Q: The target is an RNA polymerase sigma factor from Chloroflexota, possibly a single domain of it: MDEAKAITQLKAGDIGGLQMLVEMYQIDAIQAACLITGDRVIAEDIVQTAFLRAFDKIKGFDETRPFRPWFLRIVINDSIKASSQQSRNVALSDDGDENYAFVLRKLAENIREPESSIEQEELVSEMRQAIIQLSPTQKAAIVMHYFLNLSTVDSASQLNCSPGTIRWHLSVARKRLRNLLAPFK

The starting minibinder is: SRALQAYYAYLFFLYHVLKDVFVEPAPPSDDPEIVRARRETRAAFERLKRAYDELMARPPEIVDERTAELVAQIQSAQKDVVKYARQA

A: All effects on binding described here, like the structures behind them, are computed predictions rather than laboratory measurements.

Q: What does Glu65→Ala do in the binder's third helix?

A: Glu65 has no steady contact with the target. With alanine, predicted affinity is higher, and this variant becomes the working design. Ala65 only grazes the target's Asn110 and Arg112. Elsewhere, binder Tyr7 gains a hydrogen bond to target Glu121 and binder Tyr10 meets Leu35, while some contacts with target Phe184 and Gln120 disappear. Alanine favors helices, so the benefit may be indirect.

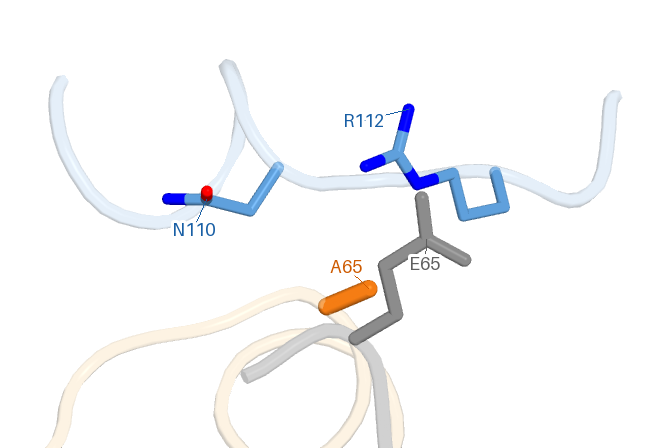
Glu65→Ala, with the old side chain in gray, the new one in orange, and target Asn110 and Arg112 in blue. These views use one predicted model apiece and draw its polar contacts as dashes; the discussion ignores those that don't recur across predictions.

Q: How about Asp20→Gln in the first helix?

A: Asp20 lies against the target's Tyr146 and forms a hydrogen bond with it. Predicted affinity is far lower after this replacement, so aspartate stays. The variant cannot be placed reliably on the target, which leaves its contacts unknown. Plausibly the short, charged aspartate accepts a hydrogen bond from tyrosine in a way that the longer, neutral glutamine cannot match.

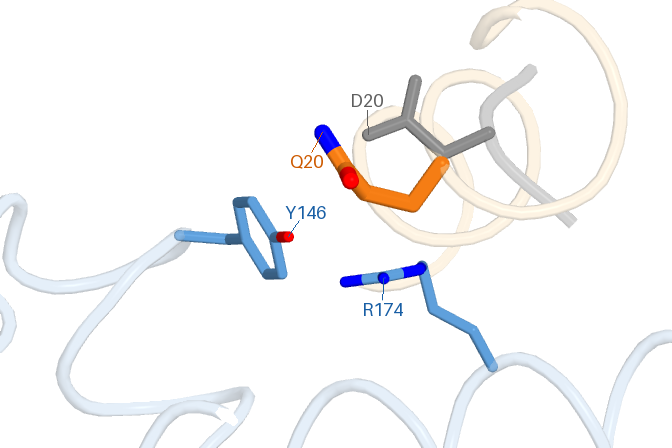
Asp20→Gln, shown with target Tyr146 and Arg174.

Q: What happens with His16→Ser, one helical turn away?

A: His16 also rests against target Tyr146. Serine gives higher predicted affinity and is carried forward. It still touches Tyr146, but the binder shifts: its Ala3, Leu4 and Phe13 reach target Leu107, Ile111 and Val143, respectively. Binder Ala6 loses a backbone hydrogen bond to Gln31, and binder Tyr7 leaves Tyr100 and Val103. The gain may come from this repositioning more than from serine's own contact.

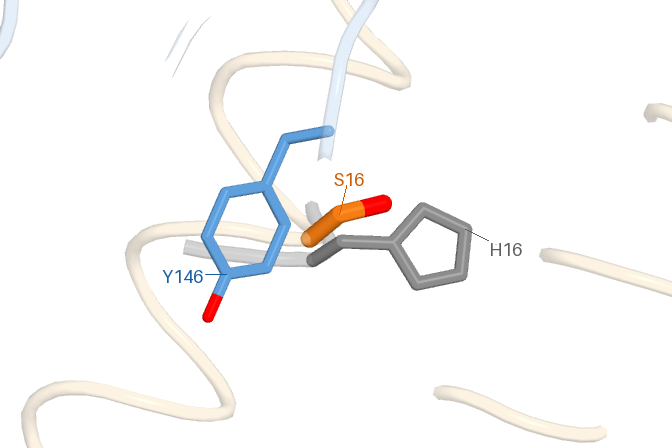
His16→Ser, shown with target Tyr146.

Q: And Arg2→Val, at the beginning of that helix?

A: Arg2 leans on the target's Ile27. Predicted affinity is about the same, and the working design keeps arginine. Valine touches Ile27 too, suggesting that this contact needs no positive charge. Farther away, binder Tyr15 meets target Leu123, binder Val82 moves from Leu123 to Phe184, and binder Val71 loses Ile111.

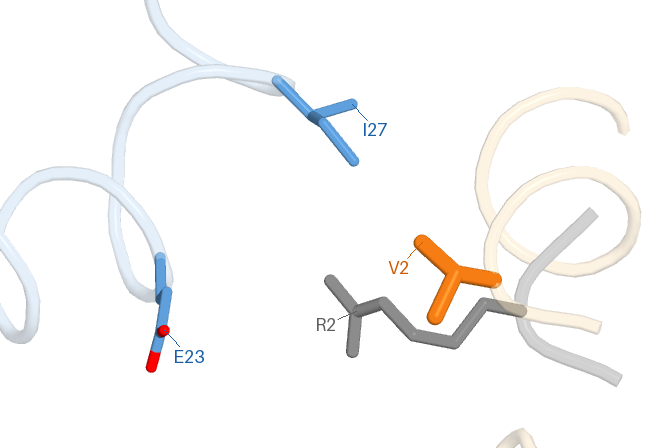
Arg2→Val, with target Glu23 and Ile27.

Q: What about Pro25→Phe at the helix's other end?

A: Pro25 makes only glancing contact with target Arg174. This variant has higher predicted affinity and becomes the working design. Phe25 lies against Arg174 and makes a backbone hydrogen bond to target Arg178, which binder Pro27 now touches as well. Binder Tyr15 gains target Leu123, while binder Val82 trades Leu123 for Phe184. An aromatic ring offers arginine a broad, electron-rich face, which may explain the improvement.

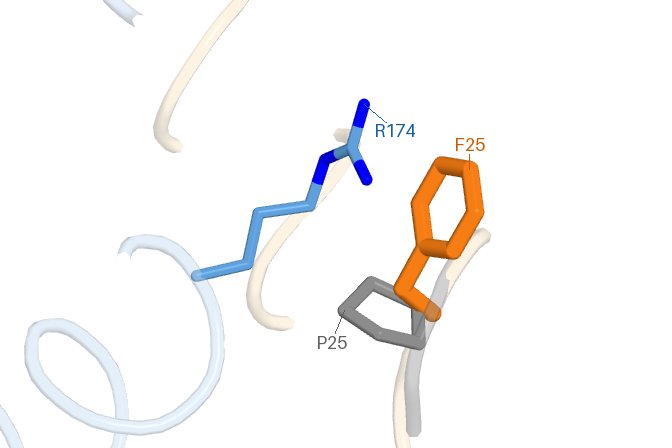
Pro25→Phe, shown with target Arg174.

Q: How does Tyr15→Trp fare, midway along the first helix?

A: Tyr15 sits against the target's Leu123. There is no real change in predicted affinity, so tyrosine remains. The larger tryptophan spans target Gln120, Leu123 and Val124, and binder Val82 returns to Leu123, but both Val82 and binder Arg86 lose their packing against target Phe184. The gains and losses may cancel.

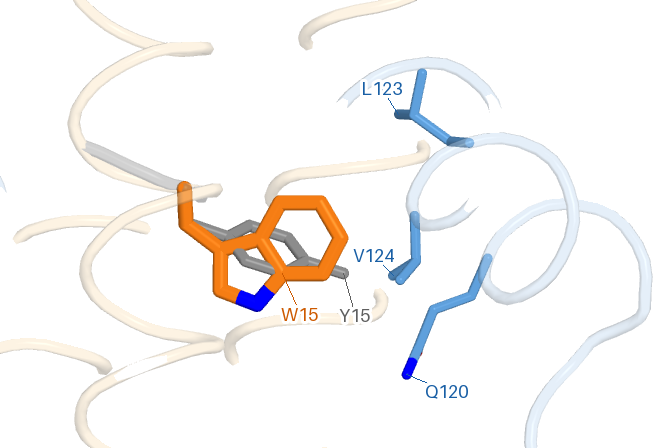
Tyr15→Trp, with target Gln120, Leu123 and Val124.

Q: What follows from Val17→Ala in the same helix?

A: Val17 nestles against target Met127 and Tyr146. Predicted affinity is lower with alanine, and valine is retained. Ala17 reaches Tyr146 but no longer Met127. The binder also shifts, its Tyr7, Tyr10 and Val82 losing target Arg105, Ala101 and Phe184, respectively. Valine's branched side chain probably fills a hydrophobic space that a single methyl group leaves partly empty.

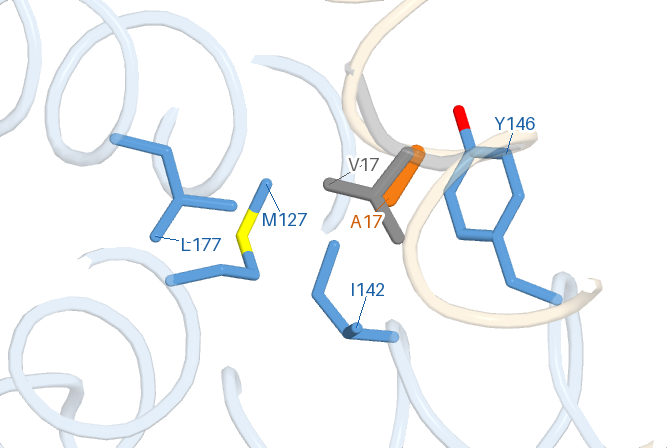
Val17→Ala, with target Met127, Ile142, Tyr146 and Leu177.

Q: In the third helix, what does Ala68→Ser do?

A: Ala68 just brushes the target's Arg112. The replacement leaves predicted affinity essentially unchanged and is not adopted. Serine makes the same faint contact, and its hydroxyl apparently finds no hydrogen-bonding partner on the target at this edge of the interface.

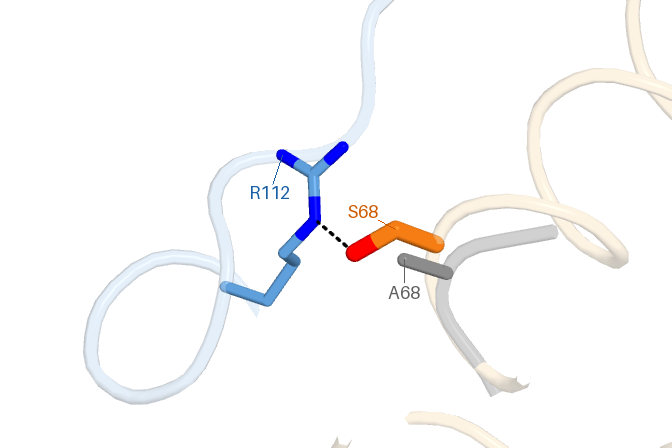
Ala68→Ser, shown with target Arg112.

Q: And Gln75→Glu, farther along that helix?

A: Gln75 rests on target Pro114. Predicted affinity stays level, so the working design keeps glutamine. Glutamate exchanges the Pro114 contact for a salt bridge with target Arg112. Charged groups must shed some water to pair up, and that cost, together with the lost contact, may offset the attraction.

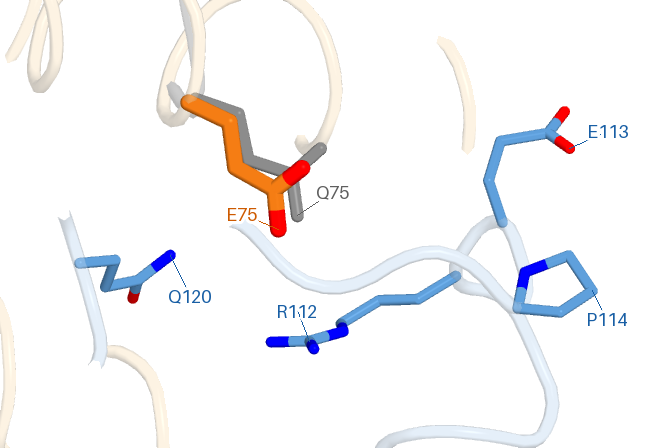
Gln75→Glu, with target Arg112, Glu113, Pro114 and Gln120.

Q: What is the effect of Arg2→Ile?

A: In the current working design, Arg2 only skims target Ile27. Isoleucine yields much the same predicted affinity and is set aside. Its contact with Ile27 is just as slight, though binder Val82 picks up target Leu123. Together with the valine result, this suggests that the tip of the first helix contributes little.

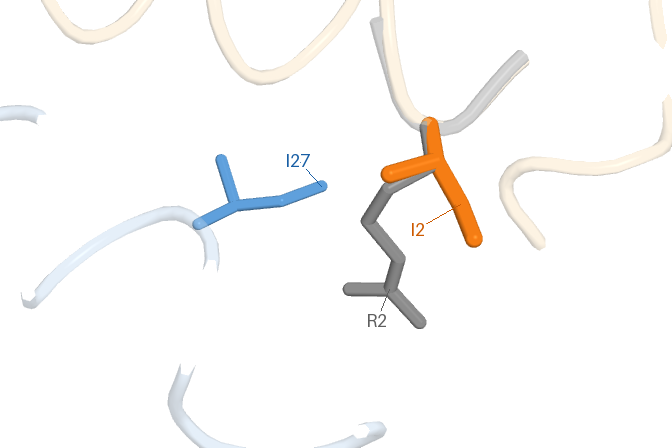
Arg2→Ile, shown with target Ile27.

Q: How about Ala6→Trp, a turn farther in?

A: Ala6 lightly touches the target's Ile27 and Leu104. Predicted affinity hardly moves, and alanine stays. Tryptophan reaches target Ile27, Val103 and Lys106, while binder Tyr7 gains a hydrogen bond to Gln120 and binder Tyr10 meets Tyr100. However, binder Leu4, Tyr7 and Tyr10 give up target Ala108, Arg105 and Ala101, respectively. The bulky ring seems to rearrange the packing without a net benefit.

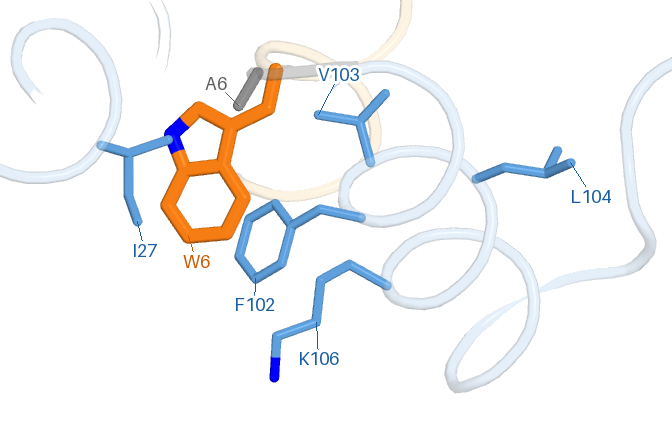
Ala6→Trp, with target Ile27, Phe102, Val103, Leu104 and Lys106.

Q: What happens with Phe25→Tyr?

A: Phe25 has its contact with target Arg174 and its backbone hydrogen bond to Arg178. The two rings give similar predicted affinity, so phenylalanine is kept. Tyr25 still lies against Arg174 but lacks the hydrogen bond, which suggests that the ring matters more than that bond does.

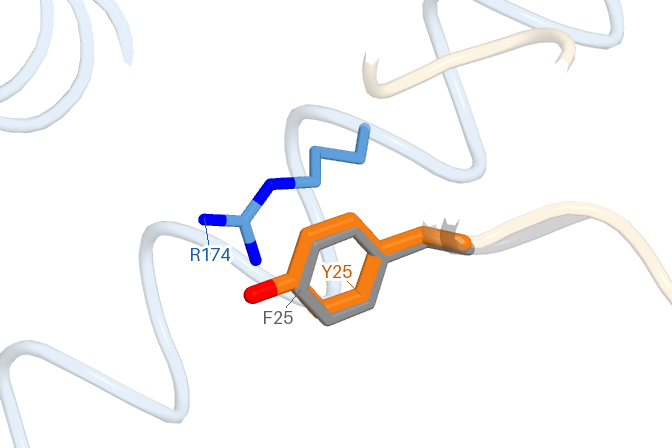
Phe25→Tyr, shown with target Arg174.

Q: And Arg86→Leu, near the end of the third helix?

A: Arg86 touches target Phe184 and forms a hydrogen bond to its backbone. Predicted affinity is neither clearly higher nor lower, and arginine remains. Leucine contacts target Phe184 and Lys185, perhaps making up for the missing bond through nonpolar packing. Meanwhile, binder Val82 switches from Phe184 to Leu123, which binder Tyr15 lets go.

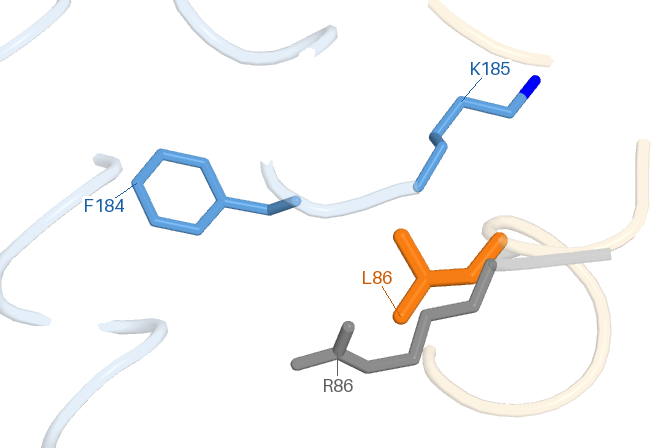
Arg86→Leu, with target Phe184 and Lys185.

Q: What does Ser16→His do, restoring the starting residue?

A: By now, Ser16 is only marginally in contact with target Tyr146. The reversal makes no appreciable difference to predicted affinity, so serine stays. Histidine sits more fully against Tyr146. Binder Tyr7 regains target Tyr100 and Val103, and binder Tyr10 meets Tyr100, while contacts with target Ala101, Arg105 and Ala108 are lost. Serine's earlier advantage may depend on the rest of the binder, which now includes Phe25, but the contacts do not settle why.

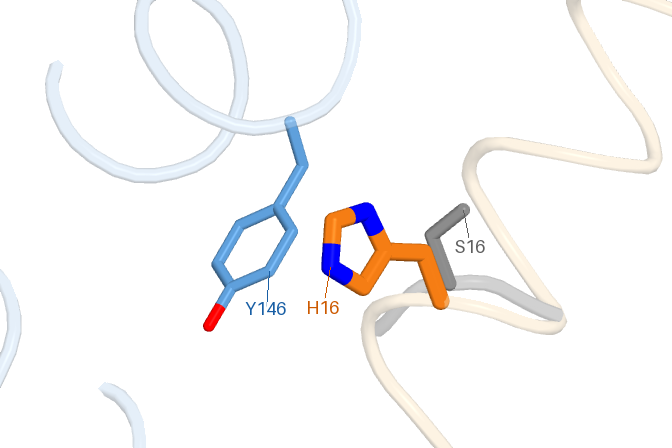
Ser16→His, shown with target Tyr146.

Q: How does Phe25→Leu fare?

A: Phe25, as before, engages target Arg174 and makes a backbone hydrogen bond to Arg178. Leucine gives lower predicted affinity and is not carried forward. It still touches Arg174, but the hydrogen bond is gone, as is binder Pro27's contact with Arg178. Tyrosine loses that bond without penalty, so the likelier causes are the missing aromatic ring and the lost loop contact.

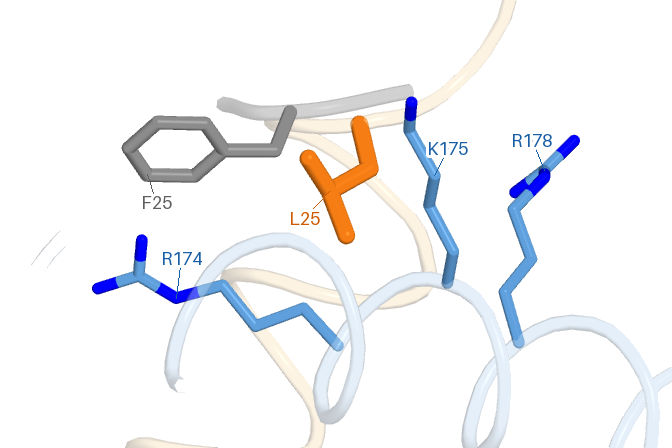
Phe25→Leu, with target Arg174, Lys175 and Arg178.

Q: Which design is best overall?

A: It is the working design carrying Glu65→Ala, His16→Ser and Pro25→Phe. Its predicted affinity is far higher than that of the starting design, and its interface is modelled with confidence.

Its sequence is: SRALQAYYAYLFFLYSVLKDVFVEFAPPSDDPEIVRARRETRAAFERLKRAYDELMARPPEIVDARTAELVAQIQSAQKDVVKYARQA

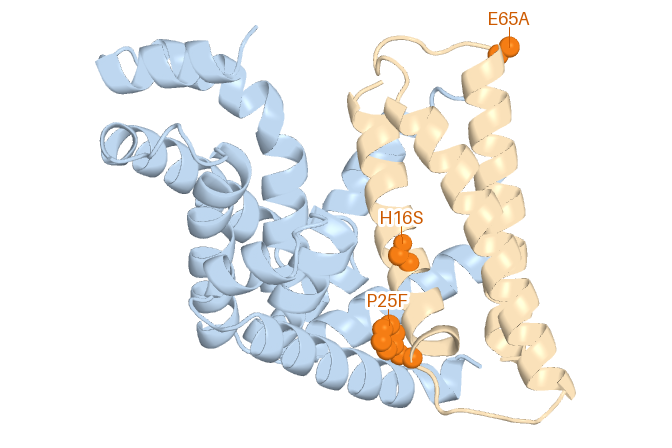
The whole final complex, with the target in pale blue, the binder in pale orange, and the changed side chains Ser16, Phe25 and Ala65 as orange spheres.

Q: What does this target want from a binder?

A: The predictions favor a long first helix with a mostly hydrophobic face. Binder Phe13 sits among target Leu35, Ile131, Ile142, Tyr146 and Phe147. Binder Leu14 and Leu18 cover the area around Met127, and binder Val21 and Phe22 meet the stretch from Arg174 to Lys185. None of these is varied, so their importance is inferred from contacts alone.

The clearest preferences are at three binder positions: aspartate at 20 for the hydrogen bond to Tyr146, valine's nonpolar bulk at 17 against Met127 and Tyr146, and phenylalanine or tyrosine at 25 beside Arg174. Alanine is favored over glutamate at 65, whereas serine at 16 helps in one setting and is neutral in another. Positions 2, 6, 15, 68, 75 and 86 tolerate the replacements tried, but neither a larger ring nor a new salt bridge there raises predicted affinity. The predictions argue against glutamine at 20, shrinking position 17 to alanine, and proline or leucine in place of the ring at 25.